User: The target is a bacterial gamma-glutamylcyclotransferase AIG2-like domain-containing protein: MIAAVEEVADQSLFSYGTLQDPSVQIATFGRLLTGQRDALAGWRIATVQIRDPDVLATSGMAEHLALVPDAEAPAVHGAVFLLTRAELAAADVYESEHYRREWIRLVSGRHAWVYVKA

The starting design is a 70-residue minibinder: MTKEERIERRFQELLAEIEREGMTLREAFAALGHLVEDMEFTPAELRRYKRLLKREYRKRGYNVPDRPIH

Modelled complex:
């Protein structure tokens, strides 16, 4: 009862990837999320090489998509989803350790958390 | 007890609960998320314990996604 009363979905998270998929939302959070289309300027999606002892112990390298700064790039299209504080913390648990959240103003003028390369 | 020791204890309690009650992957990630917030994990602490939790579920045969959800 106590925890449920505190769960207001007021945390904005921008996604350009699989979180936009309803099946991923259900698997990750147990519910469909409320989303609105938006875009992120000043960044581009890039393939990056990640050296991670847990992932790379036998293979040498792993390729991952990440947002990197690029003032000349076309806007990255995606959606902003509303999460509770607990859901945002759970998203941090799901997310690869090679990413961090940054609070960024989107093309619409809204601010949202965005996962970028750590 | 240090913060580090308190976190480790809480994490071991979570692992015991997973074993005893058979928590789903989603329930376990939510539980760790609450712990992260309650105990104000540093970035290093978050990295350590999310890696440990994911590894525990992989050992149990779950398909724990490696791919970022962003």
């Amino acid at each position: 009862m106590i925890a449920a009363v505190e769960e207001v979905a007021d945390q904005s998270l921008f996604s350009y990837g699989t979180l936009q998929d309803p099946s991923v939302q259900i698997a990750t959070f147990g519910r469909l999320l409320t989303g609105q289309r938006d875009a992120l300027a000043g960044w581009r999606i890039a393939t990056v090489q990640i050296r991670d002892p847990d992932v790379l112990a036998t293979s040498g390298m792993a390729e991952h998509l990440a947002l990197v700064p690029d003032a000349e790039a076309p806007a990255v299209h995606g959606a902003v989803f509303l999460l509770t504080r607990a859901e945002l913390a759970a998203a941090d648990v799901y997310e690869s350790e090679h990413y961090r959240r940054e609070w960024i103003r989107l093309v619409s003028g809204r601010h949202a958390w965005v996962y970028v390369k750590a | 007890m240090t913060k580090e020791e308190r976190i480790e204890r809480r994490f071991q309690e979570l692992l015991a609960e997973i074993e005893r009650e058979g928590m789903t992957l989603r329930e376990a990630f939510a539980a760790l998320g609450h712990l992260v917030e309650d105990m104000e994990f540093t970035p290093a602490e978050l990295r350590r314990y999310k890696r440990l939790l994911k590894r525990e579920y992989r050992k149990r045969g779950y398909n724990v996604p490696d791919r970022p959800i962003h």

Where do they meet?

Reply: The site includes the target's helical stretch from R85 to V93, the loop from Y94 to E97, a patch around T28, and a region around Y16, Y99 and Y115. The binder faces it with helices 2 and 3 and its C-terminal loop. All structures and binding outcomes here are computed predictions, with no experimental measurement behind them.

Each variant is compared with the parent sequence, meaning the best design so far.

User: What happens with K50A and K54E in binder helix 3?

Reply: Both lysines hydrogen-bond to the target backbone, K50 at D92 and E95, and K54 at V93 and Y94. The calculation strongly disfavors this variant and gives it no reliable pose. Neither replacement can offer a lysine's side-chain hydrogen bonds to carbonyls, a likely cost, though the two effects cannot be separated.

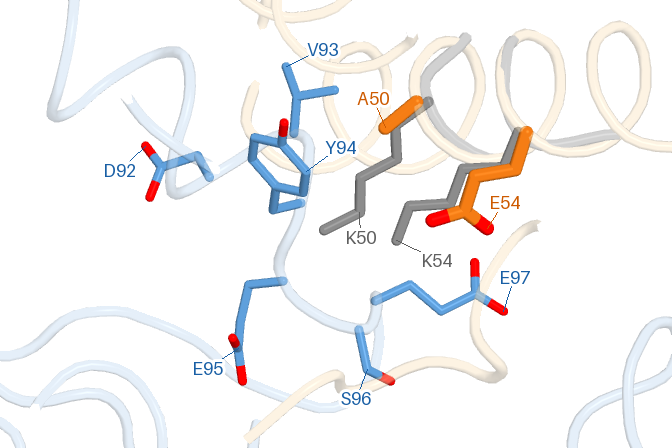
K50A and K54E are overlaid on the parent's pose near target D92 to E97, with old side chains gray, new ones orange and target residues blue. In every panel, a dashed line is a polar contact in that particular model; some don't hold up in repeat predictions, and the text doesn't count them.

User: How about F29E with H70N?

Reply: Binder F29, in helix 2, rests on target V93 and Y94, while the terminal H70 hydrogen-bonds with target S15, Y16, G17, L65 and E95. The pair is strongly disfavored, and its placement is uncertain. A charge on a hydrophobic patch and the loss of the histidine ring could each contribute.

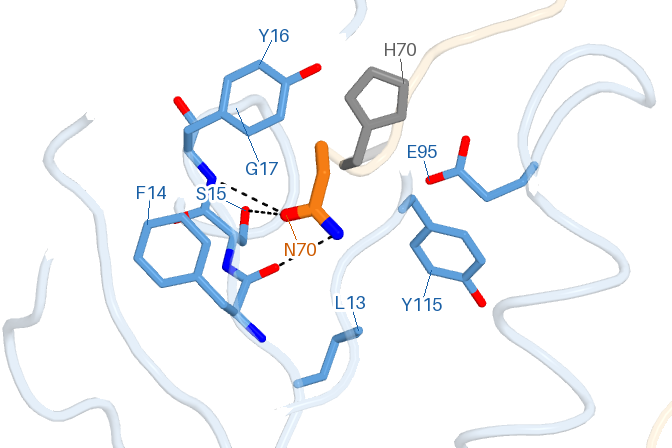
H70N is shown with target S15, Y16, G17, E95 and Y115.

User: And R26P with L35F, both in helix 2?

Reply: Binder R26 lies against target T28 and G30, whereas L35 has no consistent partner on the target. The calculation disfavors the variant, leaving no dependable pose. Proline may disturb the helix as well as removing the arginine's contacts, but L35F could share the blame.

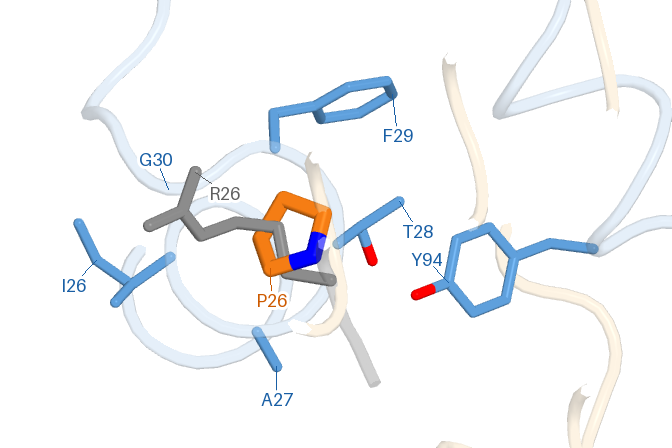
R26P is shown with target I26 to G30 and Y94.

User: What do L46P and K54R do in helix 3?

Reply: Binder L46 touches target D92, and K54 bonds to the backbone of target V93 and Y94. This combination is disfavored, and its contacts cannot be assigned with confidence. Proline might weaken the helix, or arginine might fit the lysine's position poorly despite its matching charge.

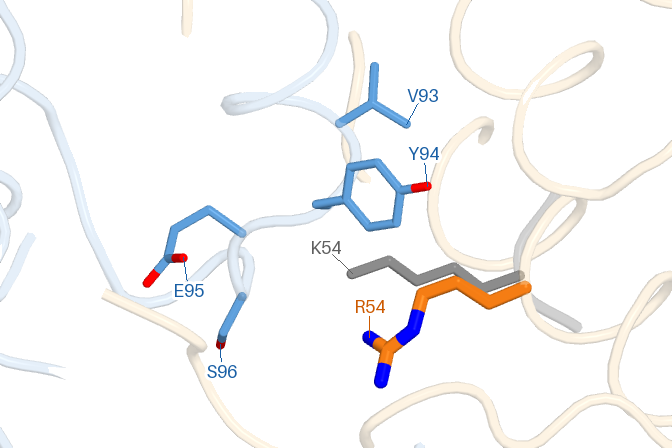
K54R is overlaid on the parent's pose beside target V93 to S96.

User: What about R55H with H70L?

Reply: Binder R55, in helix 3, only grazes target D54. Binder H70, besides its hydrogen bonds, nestles against target Y16, Y99 and Y115. The variant is disfavored by the calculation and has no clear docking arrangement. Leucine lacks histidine's ring and polar atoms, which may matter, although R55H clouds the attribution.

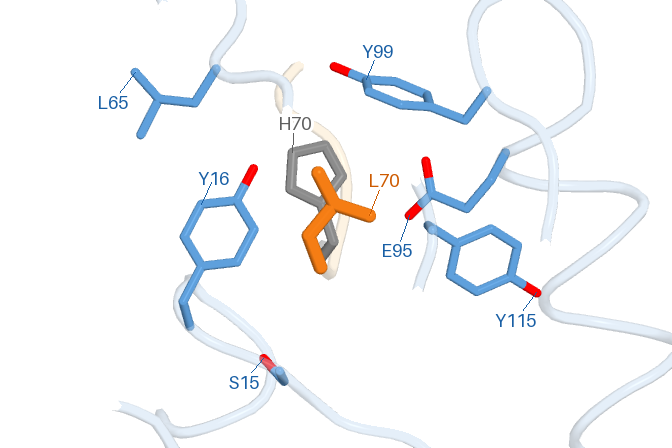
H70L is shown with target S15, Y16, L65, E95, Y99 and Y115.

User: How does E37V fare?

Reply: Binder E37, in helix 2, leans on target R85 and forms a salt bridge with it. The calculation strongly favors the mutation, and this variant becomes the parent sequence. Valine keeps contact with target R85 and adds A86. A compact nonpolar group probably suits the alanine and the arginine's hydrocarbon stem, while an exposed salt bridge often contributes little because water competes for both charges.

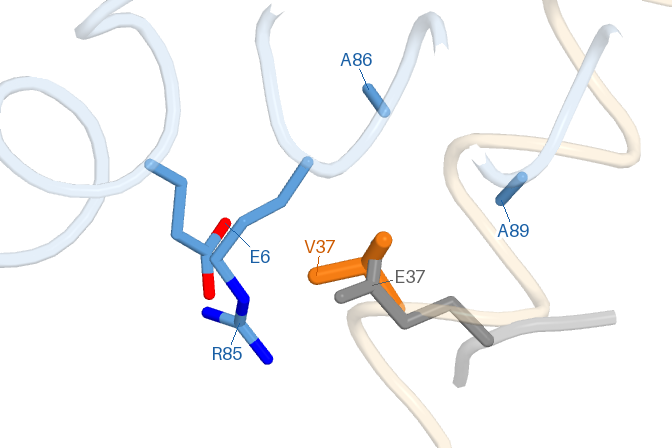
E37V is shown with target R85, A86 and A89.

User: What if the binder's tail takes I69R and H70R?

Reply: Binder I69 sits against target A91, Y94 and E95, and H70 makes backbone hydrogen bonds with target S15, Y16 and G17. The double mutation is strongly disfavored. R69 merely brushes target E95, while R70 touches Y16, G17 and L65 and pairs its backbone with G17 and T18. Binder P68 also loses target H64. Lost hydrophobic packing and a shifted tail are both plausible causes.

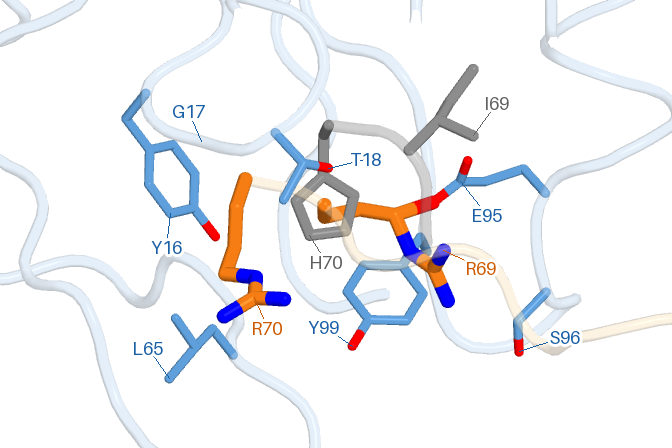
I69R and H70R are shown with target Y16, G17, T18, L65 and E95.

User: And K54I by itself?

Reply: The binder's lysine donates hydrogen bonds to the backbone of target V93 and Y94. Isoleucine is heavily disfavored by the calculation. It makes no lasting target contact, and binder K50 loses its bond to target D92. New interactions, including a salt bridge from binder R47 to target E97, do not compensate. The position appears to need lysine's reach and amino group.

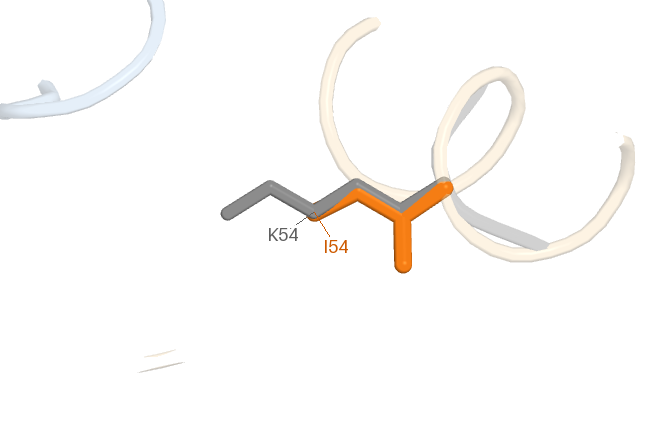
K54I is shown with the old binder overlaid on the new pose and no target residue near enough to draw.

User: What does V37S do?

Reply: Binder V37 contacts target R85 and A86. The calculation disfavors serine by a wide margin. It holds neither contact, and neighboring binder V36 loses target A89. This suggests that valine's advantage over glutamate involves nonpolar packing, beyond simply removing a charge.

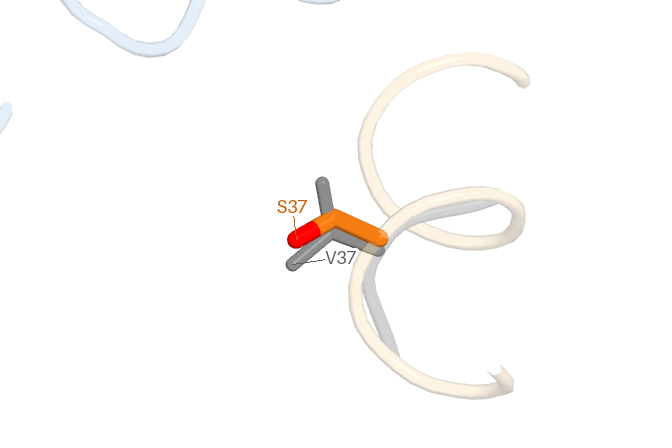
V37S is shown with the old binder overlaid on the new pose and no target residue within drawing range.

User: How about V36F, next door in helix 2?

Reply: Binder V36 rests on target A89. This mutation is strongly disfavored. The phenylalanine meets target D92 instead, and binder V37 loses target R85, although binder I69 gains a backbone hydrogen bond to target T18. The ring may be too bulky for the helices to sit together as before.

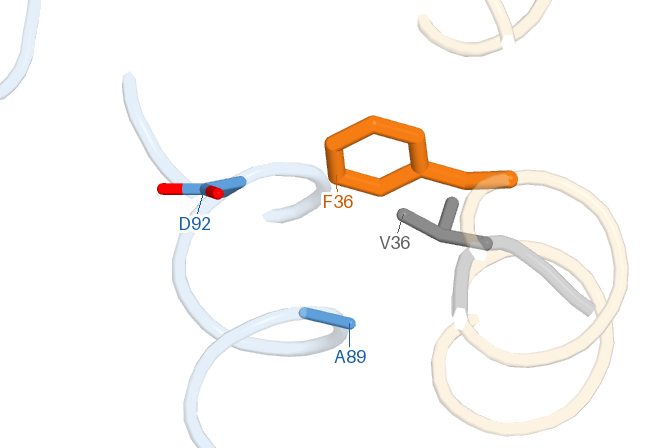
V36F is shown with target A89 and D92.

User: What happens with R26Y?

Reply: In the parent sequence, binder R26 lies along target T28, F29 and G30. Tyrosine is strongly disfavored, with no trustworthy pose to inspect. Perhaps a rigid, neutral ring cannot follow this surface as the flexible, charged arginine does.

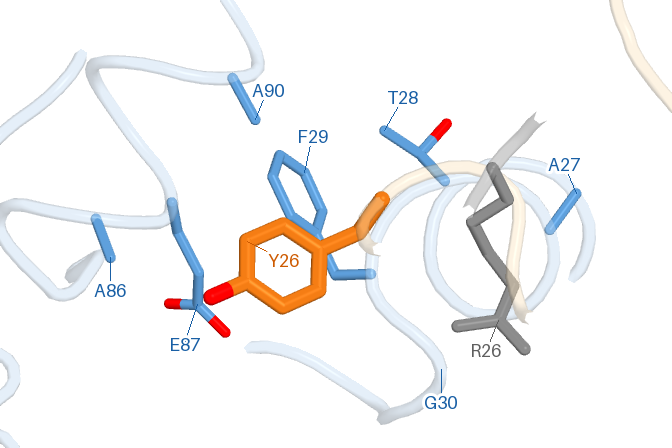
R26Y is shown with target A27 to G30, A86, E87 and A90.

User: And D38E together with P68A?

Reply: Binder D38, in helix 2, has no regular target contact, and P68, in the tail, touches target H64 and Y99. The pair is favored by the calculation, so both mutations enter the parent sequence. E38 stays out of contact, and A68 retains target Y99. Elsewhere, binder R55 gains a salt bridge with target D54, binder D66 meets target V55, and the backbone of binder H70 bonds to target E95. Removing proline may let the tail settle differently, but neither mutation can take the credit alone.

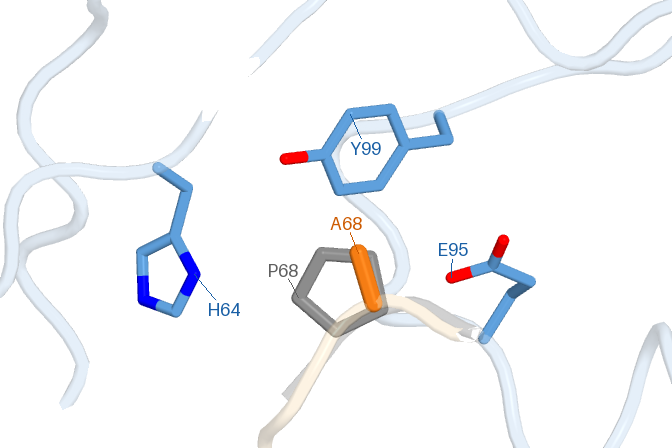
P68A is shown with target H64, E95 and Y99.

User: What about V36R with V37I?

Reply: These binder valines touch target A89 and R85, respectively. The calculation strongly disfavors the combination and cannot place it reliably. Arginine may crowd position 36, as phenylalanine seems to, while the isoleucine's own effect remains unknown.

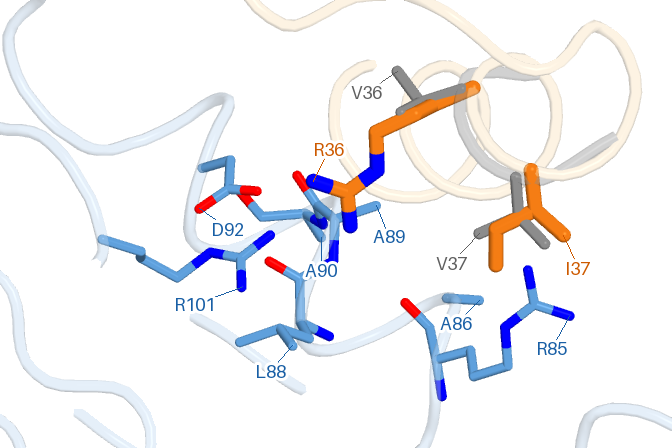
V36R and V37I are overlaid on the parent's pose near target R85, A86, A89 and D92.

User: How does R26N compare?

Reply: The binder's arginine spans target T28 to G30. Asparagine is sharply disfavored. It makes a hydrogen bond to the backbone of target A27 in place of that packing, and binder H70 loses its backbone bond to target E95. A short polar side chain apparently cannot replace arginine's length or charge.

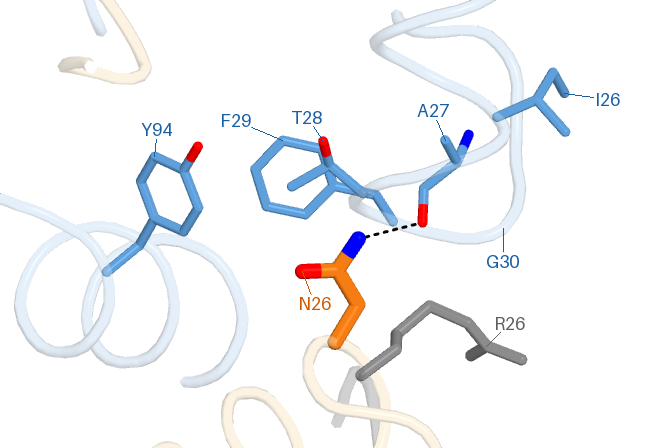
R26N is shown with target I26 to G30 and Y94.

User: What does G33I do in helix 2?

Reply: Binder G33 makes only glancing contact with target A86, A89, A90 and V93. The mutation is strongly disfavored by the calculation. Isoleucine presses against target A90, V93 and Y94, and the tail gains hydrogen bonds to target S96. However, binder R26 loses target T28 and G30, and binder H34 loses target A86. The added bulk probably pushes helix 2 out of position.

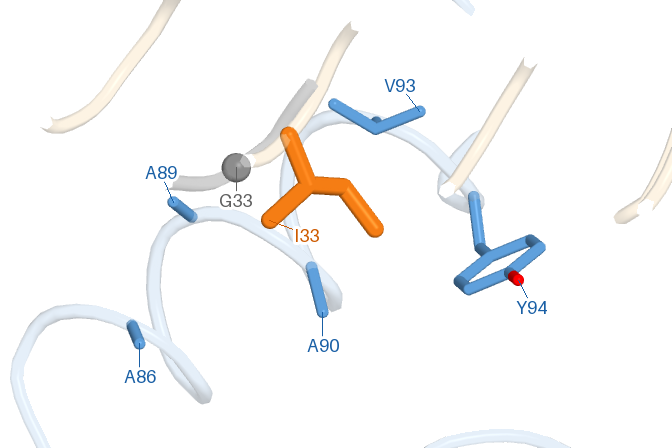
G33I is shown with target A86, A89, A90, V93 and Y94.

User: And G33E?

Reply: The same binder glycine skims the target's alanines and V93. The calculation strongly disfavors glutamate, and no convincing pose emerges. Together with isoleucine, this suggests there is little room for a side chain, and burying a charge would add to the cost.

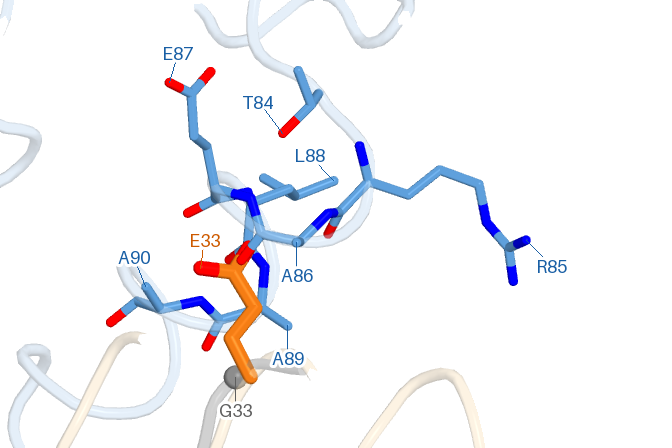
G33E is overlaid on the parent's pose beside target T84 to A90.

User: What happens with L32M and Y57L?

Reply: Binder L32, in helix 2, touches target V93, while Y57, in helix 3, makes no sustained target contact. The calculation favors this variant, which becomes the parent sequence. M32 still touches target V93, L57 remains out of contact, and binder H70 loses its backbone bond to target E95. These contacts do not explain the gain or show which mutation supplies it.

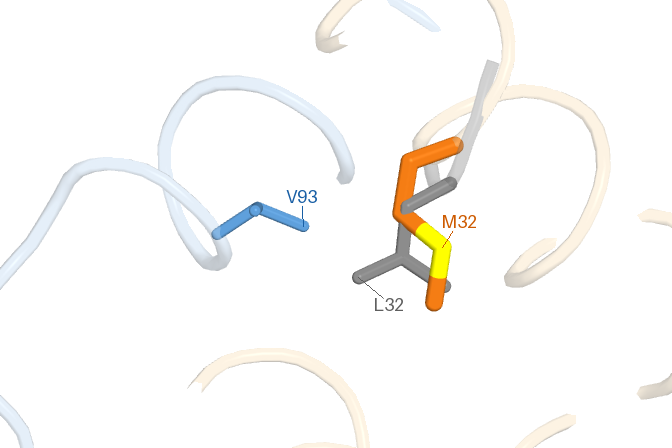
L32M is shown with target V93.

User: How about A68F in the tail?

Reply: Binder A68 now hydrogen-bonds through its backbone to target T18. The calculation is essentially indifferent to the mutation, so alanine stays. Phenylalanine keeps that bond and reaches target H64, E95, S96 and Y99. The position seems to have room for a ring without benefiting from the added contact.

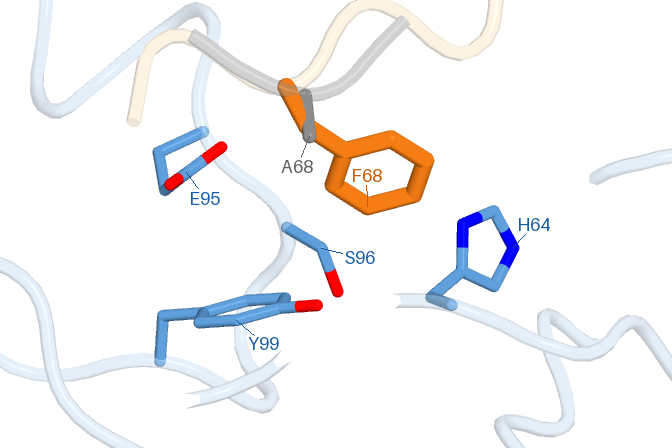
A68F is shown with target H64, E95, S96 and Y99.

User: And E27K with R67Y?

Reply: Binder E27, in helix 2, has no persistent target partner, and R67, in the tail, lightly brushes target V24, T28 and Y94. The pair is neither clearly favored nor disfavored, and the parent sequence stands. K27 stays out of contact, while Y67 settles on target Y94. The tail gains other contacts, including a hydrogen bond from binder D66 to target H64, but binder I69 loses its backbone pairing with target L19. The gains and loss may roughly cancel.

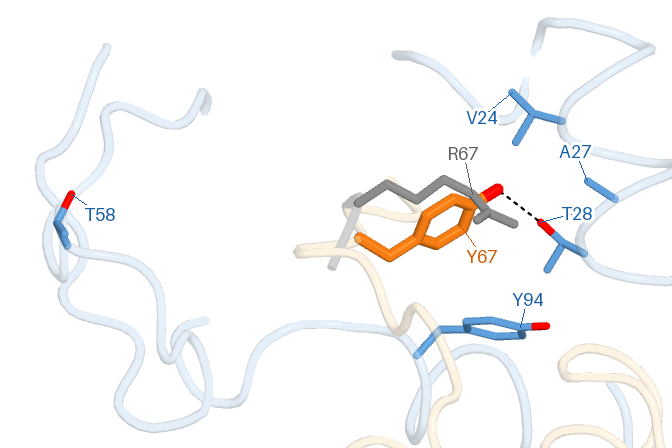
R67Y is shown with target V24, A27, T28, T58 and Y94.

User: Which design comes out best overall?

Reply: The one carrying L32M, E37V, D38E, Y57L and P68A, which is strongly favored over the start and has a confidently predicted interface: MTKEERIERRFQELLAEIEREGMTLREAFAAMGHLVVEMEFTPAELRRYKRLLKRELRKRGYNVPDRAIH

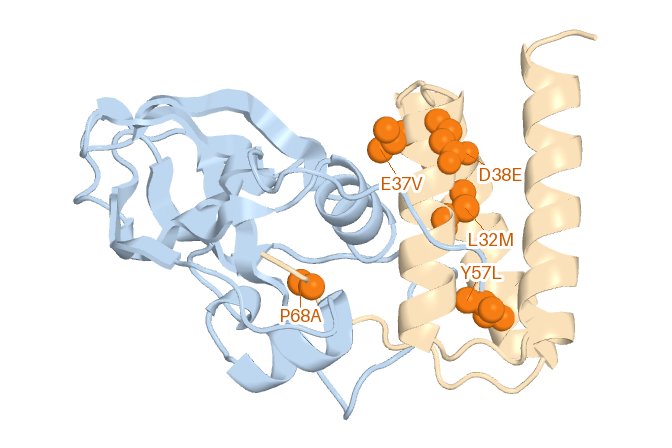
The whole final complex is shown with the target pale blue, the binder pale orange and side chains that differ from the start as orange spheres.

User: What does this target want from a binder?

Reply: The predictions favor a close, largely nonpolar fit between binder helix 2 and the target's R85 to Y94 stretch. On the binder, that means glycine at 33 and compact valines at 36 and 37, with F29 and M32 covering target V93. Arginine is preferred at binder position 26, where it extends along target T28 to G30.

From helix 3, they favor lysines reaching the target backbone between D92 and E95, with direct evidence for binder K54 and only a paired mutation for K50. Binder R51 and R55 add modelled salt bridges to target E97 and D54. In the tail, they favor keeping hydrophobic I69 against target A91 and Y94, and H70 among target Y16, Y99 and Y115, though this also rests on paired mutations. Binder position 68 accepts either alanine or phenylalanine.

The predictions argue against added bulk at binder positions 33 and 36, serine or glutamate at 37, tyrosine or asparagine at 26, isoleucine at 54 and, less certainly, prolines within the contacting helices.